Side-chain swaps in a minibinder against a cyclophilin-like protein

The target is a cyclophilin-like domain-containing protein from Burkholderiales.

Target sequence: MNTLKIRLTVNGKTVIATLADNPTARDFHSLLPLTLTLDDYAATEKISYLPRKLFKDGAPAGIDPSVGDIAYYAPWGNLAIFYKDFGYSNGLIKLGTIDSGLEALKVTGSVKVRIESIGD

Starting binder sequence: QRTMTAEEMVELFMELAKLPPEEAVEAAVEKILENFDPEGMTEEELRAMIYRDLWHAEIKLNQ

Here is the predicted structure of the unmutated complex.
């Protein structure tokens, strides 16, 4: 009922994020733990397809993500983590925001990440 | 104005990704401008969005 936090472990480095308080973010939380390979897209975001589509009813049509945001891109069913601005995207649903460690994701190419709930 | 749904985006880009890449980009620009108002987007921003969605579509076609 309170703030949900997650940890992403990237090349032995720790990234901490806080999940948003919405149904889609709670559905994402229910998938954890996950091990994903994040691919770099256009030096603006890291992306990986999730093992299933997330619940999206009631979500806004889209968002304009901030640097450090973690989002779900509903058309293709992927996690997206932004480390540069992109602009408004239809179909993008906020899952959370990185509190610390974003620099661990600013690496060239693909990176394996372990994502887990904090407090399990 | 009208915004493409997630399902409309997938349908469009899955078909366009079957074309050669250069043709796919130009066809996407044409289809989007014919059917939707890309409100507030520059041509550069529209093309950036198209490249991302074609990238996703190509991955799905090769699975």
């Amino acid at each position: 009922m309170n703030t949900l936090k997650i940890r992403l472990t990237v090349n032995g480095k720790t990234v901490i994020a806080t999940l948003a308080d919405n149904p889609t973010a709670r559905d994402f939380h229910s998938l954890l733990p996950l091990t994903l390979t994040l691919d770099d897209y256009a030096a603006t975001e890291k992306i990986s397809y999730l093992p299933r589509k997330l619940f999206k009813d009631g979500a806004p049509a889209g968002i304009d993500p901030s640097v450090g945001d973690i989002a779900y891109y509903a058309p293709w069913g992927n996690l997206a983590i932004f480390y540069k601005d992109f602009g408004y995207s239809n179909g993008l649903i906020k899952l959370g925001t990185i509190d610390s460690g974003l620099e661990a994701l600013k690496v060239t190419g693909s990176v394996k990440v372990r994502i887990e709930s904090i407090g399990d | 104005q009208r915004t493409m749904t997630a399902e409309e985006m997938v349908e469009l880009f899955m078909e366009l990704a079957k074309l050669p890449p250069e043709e796919a980009v130009e066809a996407a620009v044409e289809k989007i401008l014919e059917n939707f108002d890309p409100e507030g987007m520059t041509e550069e921003e529209l093309r950036a969005m198209i490249y991302r969605d074609l990238w996703h579509a190509e991955i799905k076609l090769n699975q």

Every structure and binding outcome described here comes from computation, and none has been measured.

1. Imagine a binder that differs from the starting design only by R52L, in helix 3. How does its affinity compare? Prediction: far lower. The arginine lies against target Y41, Y73 and F86, makes a backbone hydrogen bond with Y41, and forms a salt bridge with target E45. With leucine, no reliable bound arrangement emerges. Leucine is hydrophobic enough for aromatic neighbours, so the likely problem is the loss of arginine's reach and charged tip. The start remains the incumbent, our best design so far.

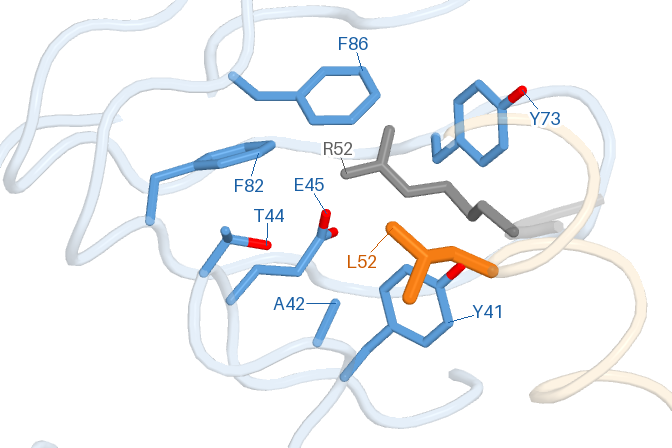
R52L overlaid on the earlier pose, with the old side chain gray, the new one orange, and target residues including Y41, E45, Y73 and F86 blue. Dashes in these pictures mark polar contacts in a single prediction; the discussion ignores those that don't recur across predictions.

2. If H56V goes into helix 3, is the complex more or less stable? Prediction: much less stable. The binder's histidine sits among target Y49, Y73, W76 and N78 and hydrogen-bonds to Y49, whereas the valine variant cannot be placed on the target with confidence. A short, branched side chain presumably replaces neither the flat ring nor its polar nitrogens. The incumbent stays.

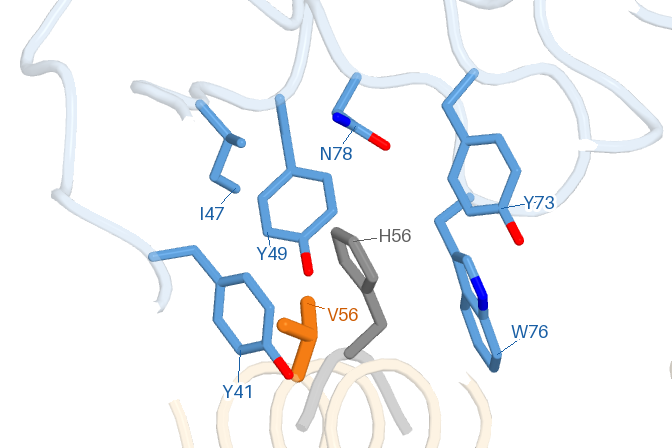
H56V superimposed on the earlier pose, among target Y49, Y73, W76 and N78.

3. What is the net effect on binding of V10L, in helix 1? Prediction: a large net loss. Valine rests on P75 and W76 in a target loop, and with leucine the binding mode becomes uncertain. Both side chains are hydrophobic, which suggests that size and shape matter here: even one extra carbon may be too much for a close fit. Valine is retained.

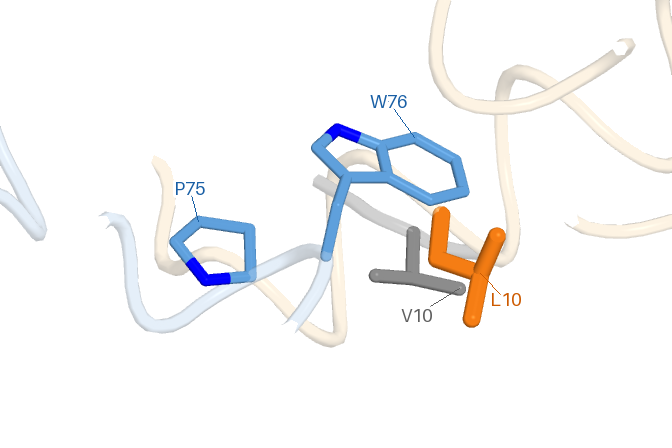
V10L laid over the earlier pose, beside target P75 and W76.

4. Does the F13M variant, also in helix 1, improve binding? Prediction: yes, an improvement. Phenylalanine leans against target W76 and so does methionine, so the contacts alone do not explain the gain. One possibility is that a flexible, sulfur-containing chain fits the tryptophan's indole ring more comfortably than a rigid phenyl ring does. F13M is carried forward in the new incumbent.

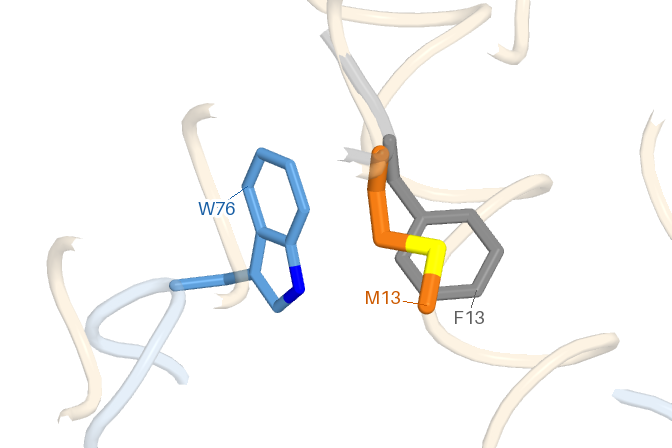
F13M next to target W76.

5. Suppose the binder differs from this incumbent only by H56Y. What happens to its affinity? Prediction: it falls sharply. Histidine's hydrogen bond to target Y49 and its packing among the nearby rings give way to a complex with no dependable geometry. Tyrosine is also aromatic and can hydrogen-bond, but it is longer, and probably puts its polar group where the site cannot use it. Histidine stays.

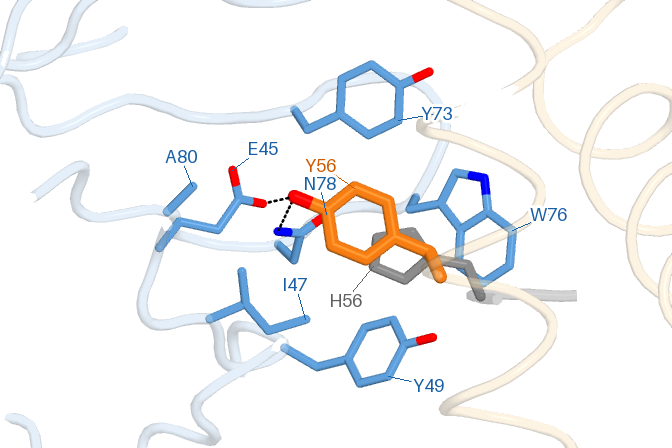
H56Y with surrounding target residues, including Y49, Y73, W76 and N78.

6. With R52Y in the binder, does the complex gain or lose stability? Prediction: it loses a great deal. In the incumbent, the arginine keeps its earlier contacts and also hydrogen-bonds to target S89. The tyrosine variant has no convincing docked position. A ring might seem suited to target Y41, Y73 and F86, but it offers target E45 no positive charge, which plausibly contributes to the loss. The swap is dropped.

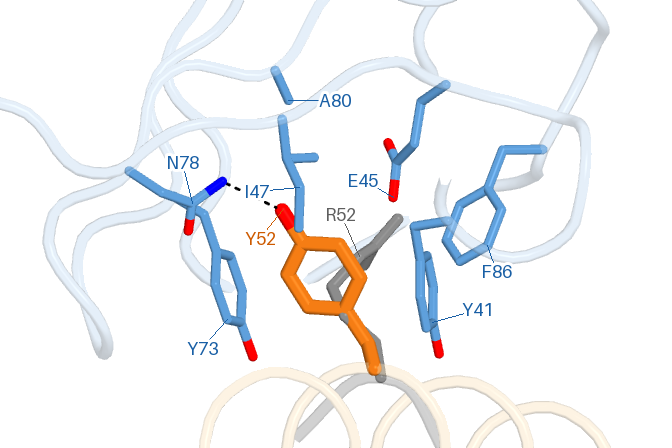
R52Y amid target Y41, E45, Y73 and F86.

7. On balance, what does H56R do to binding? Prediction: a heavy net loss. Histidine nestles between target Y49, Y73, W76 and N78, while arginine leaves the binder's placement in doubt. Arginine can donate hydrogen bonds and stack on rings, but it is long and charged. Taken with valine and tyrosine, it suggests that the site prefers a compact polar ring. The incumbent is unchanged.

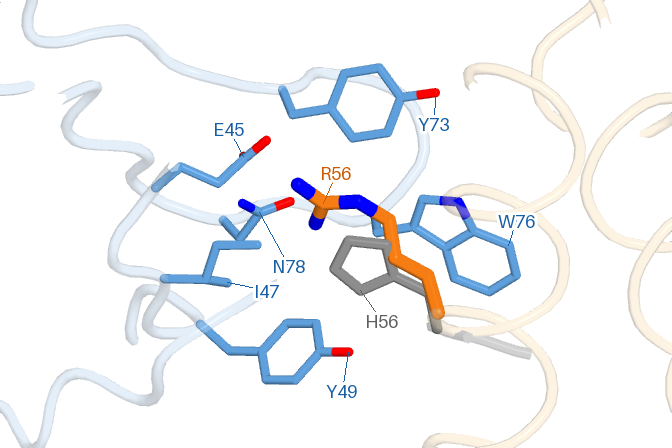
H56R set onto the earlier pose, near target E45, Y49, Y73 and W76.

8. Is E7Y, in helix 1, an improvement in binding? Prediction: no, a severe regression. The glutamate pairs with target K56 in the starting design, but has no persistent target contact in the incumbent. The tyrosine variant yields no trustworthy complex, and the contacts do not account for so large an effect. Longer-range attraction or the stability of the helix might be involved. Glutamate is kept.

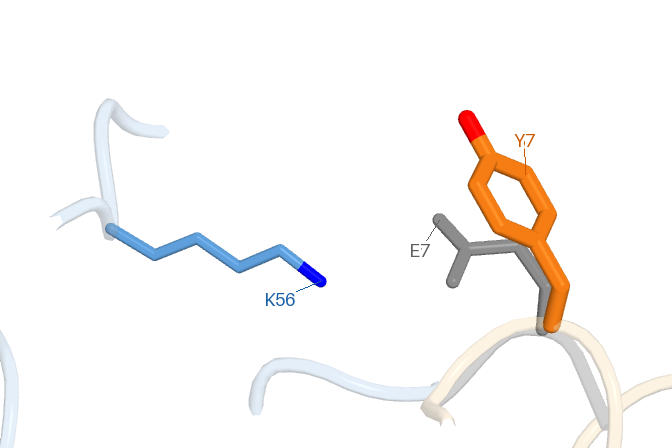
E7Y overlaid on the earlier pose, with target K56.

9. Picture the incumbent with just one change, E39V, in a binder loop. How do the affinities compare? Prediction: they are roughly the same. Glutamate only grazes target A61 and N90, and valine makes no lasting contact. Trading a charge for a hydrophobic group seems to matter little at this fringe of the interface. The swap is not carried forward.

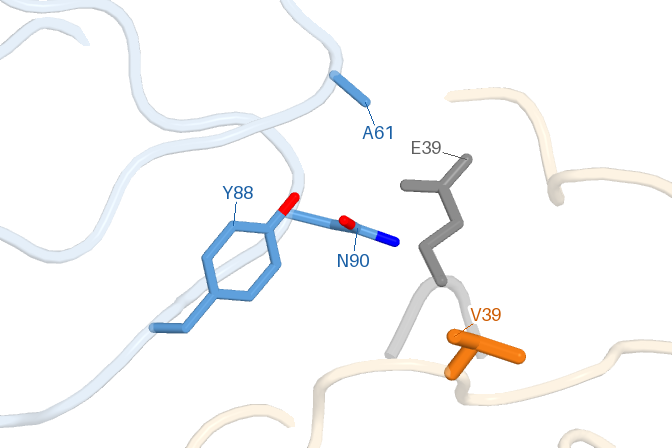
E39V with target A61, Y88 and N90.

10. If V10F enters the binder, is the complex more stable or less? Prediction: far less stable. Valine fits against target P75 and W76, but with phenylalanine no well-defined binding mode appears. Aromatic rings often pair well with proline and tryptophan, provided there is room. Since leucine also fares badly, crowding is a reasonable inference, and valine keeps its place.

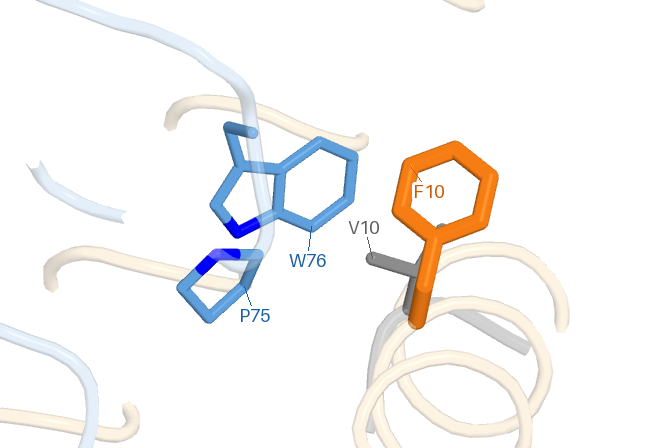
V10F superimposed on the earlier pose, next to target P75 and W76.

11. What net change in binding follows from W55K, in helix 3? Prediction: a large loss. The binder's tryptophan covers Y41 and I47 on the target's strands, and the lysine variant cannot be docked with any assurance. Lysine's slender chain and charged end are probably a poor substitute for a broad ring over this hydrophobic patch. The incumbent stands.

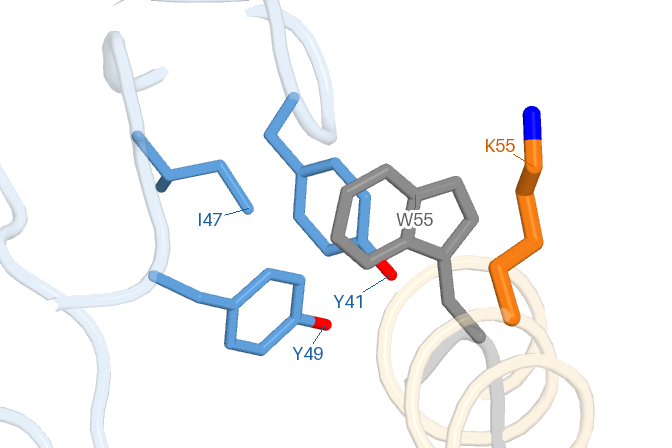
W55K beside target Y41, I47 and Y49.

12. Does A6D, in helix 1, make for better binding? Prediction: yes, it does. Alanine touches target P75. Aspartate preserves that contact and adds a salt bridge to target K56. The gain plausibly comes from a short acidic side chain reaching a complementary charge without giving up the existing packing. A6D joins F13M in the new incumbent.

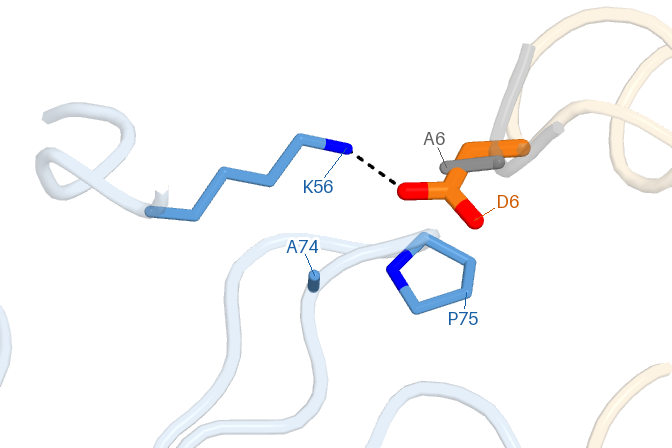
A6D with target K56, A74 and P75.

13. Consider a version of this incumbent altered only by R52I. Is its affinity higher, lower or similar? Prediction: much lower. Arginine links to target E45 and S89 while lying along target Y41, Y73 and F86. With isoleucine, the bound arrangement is unresolved. As with leucine, hydrophobic bulk apparently cannot stand in for a long side chain that combines packing with polar bonds. Arginine remains.

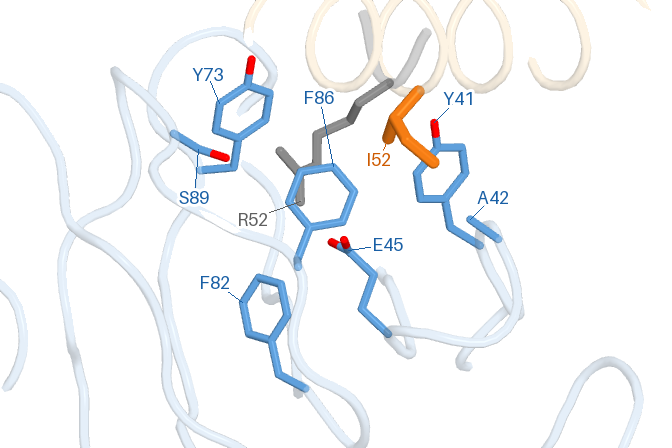
R52I laid over the earlier pose, among target Y41, E45, Y73, F86 and S89.

14. Does putting A57N into helix 3 leave the complex more or less stable? Prediction: much less stable. Alanine's methyl group sits against target W76, and the asparagine variant finds no clear seat on the target. A larger side chain may crowd the tryptophan, and burying an amide without hydrogen-bond partners could add to the cost. The swap is set aside.

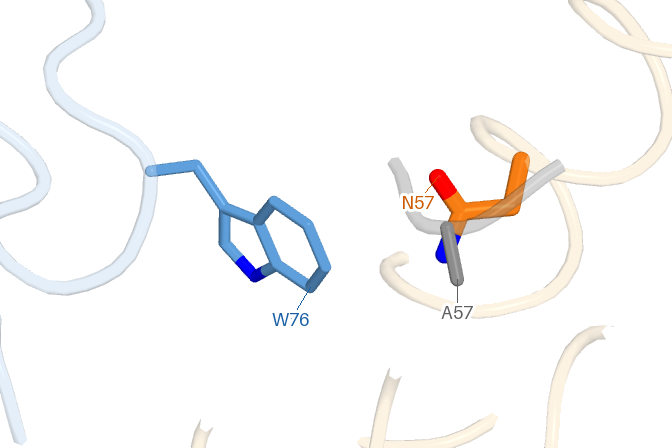
A57N set onto the earlier pose, beside target W76.

15. What is the net effect when the incumbent takes A57V? Prediction: a large loss in binding. Valine still contacts target W76, as alanine does, but binder D53 no longer packs against target Y73. The extra bulk may shift helix 3 enough to disturb a residue one turn away. With both a polar and a nonpolar replacement doing poorly, size looks like the constraint. Alanine stays.

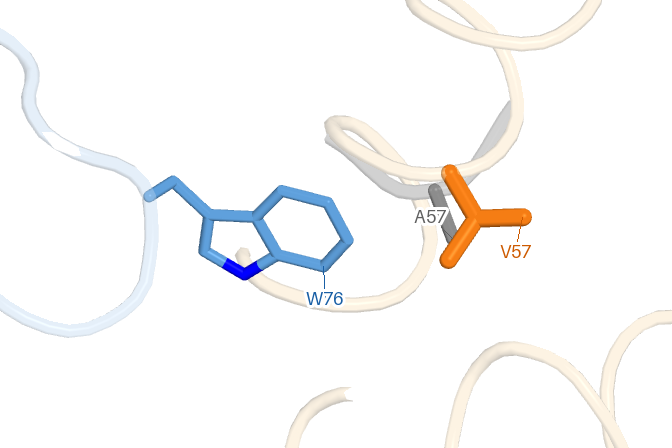
A57V alongside target W76.

16. Does the Y51K variant, in helix 3, represent an improvement in binding? Prediction: yes, an improvement. The binder's tyrosine makes a backbone hydrogen bond with target Y41, whereas lysine only brushes that residue, so direct contacts do not explain the result. Lysine favors helices more than tyrosine does, and its charge might suit target D40 and E45 from a distance, but both ideas are conjecture. Y51K enters the incumbent alongside A6D and F13M.

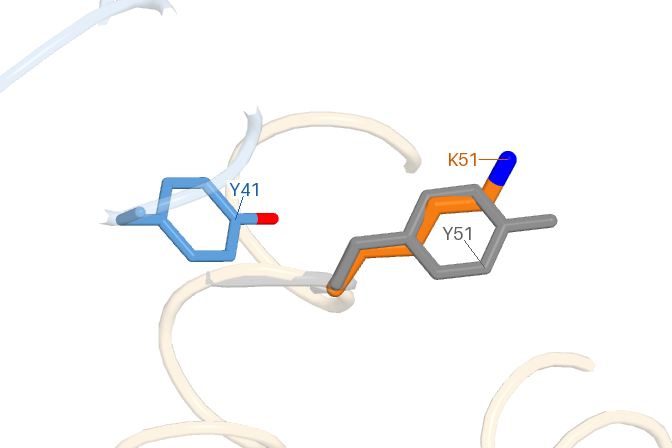
Y51K near target Y41.

17. Imagine that R52V is the only difference from this incumbent. How does affinity for the target compare? Prediction: far lower. Valine keeps the contact with target F86 but loses arginine's interactions with target Y41, E45, Y73 and S89. Elsewhere, binder M41 loses its packing against target N90. Valine appears too short to span the site, and like the other replacements here it has no charge to offer. The incumbent holds.

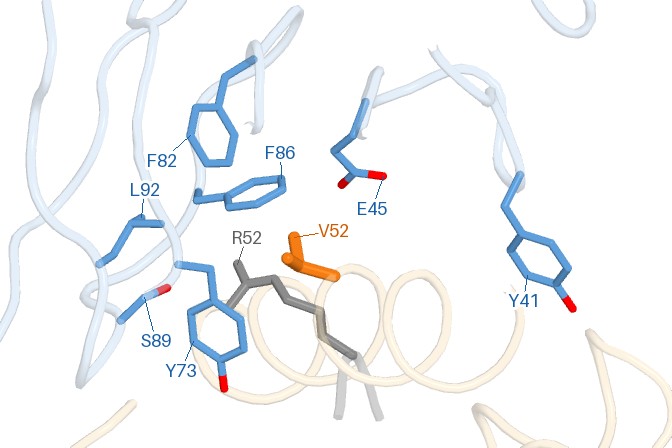
R52V with target Y41, E45, Y73, F86 and S89.

The best design overall is A6D/F13M/Y51K, which is predicted to bind far better than the start and has a confidently modelled interface.

Final binder sequence: QRTMTDEEMVELMMELAKLPPEEAVEAAVEKILENFDPEGMTEEELRAMIKRDLWHAEIKLNQ

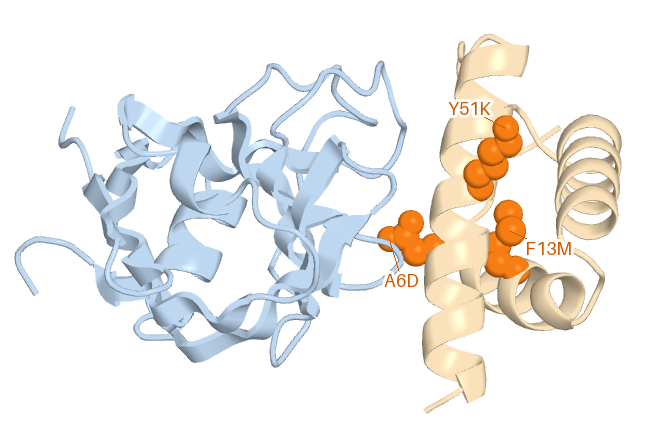
The whole final complex, with the target pale blue, the binder pale orange, and the side chains changed by A6D/F13M/Y51K as orange spheres.

What, then, does this target want from a binder? The predictions favor a helix 3 closely matched to its aromatic surface. Binder R52 supplies length and positive charge, lying along target Y41, Y73 and F86 while pairing with E45. Binder H56 supplies a compact polar ring that bonds to target Y49, and binder W55 a broad face over target Y41 and I47. Binder D53 hydrogen-bonds to target Y73 and W76, though no variant tests its importance.

Around target P75 and W76, the predictions favor nonpolar side chains of well-matched size: valine at binder position 10, methionine over phenylalanine at 13, and alanine at 57. They also favor aspartate at binder position 6, within reach of target K56. Glutamate at 7 and lysine at 51 each do better than tyrosine, for reasons the contacts leave open, while loop position 39 accepts either glutamate or valine.

The binder changes to avoid, by these predictions, are uncharged replacements for R52, larger side chains at 10 or 57, lysine in place of W55, and trading the ring of H56 for something smaller or longer.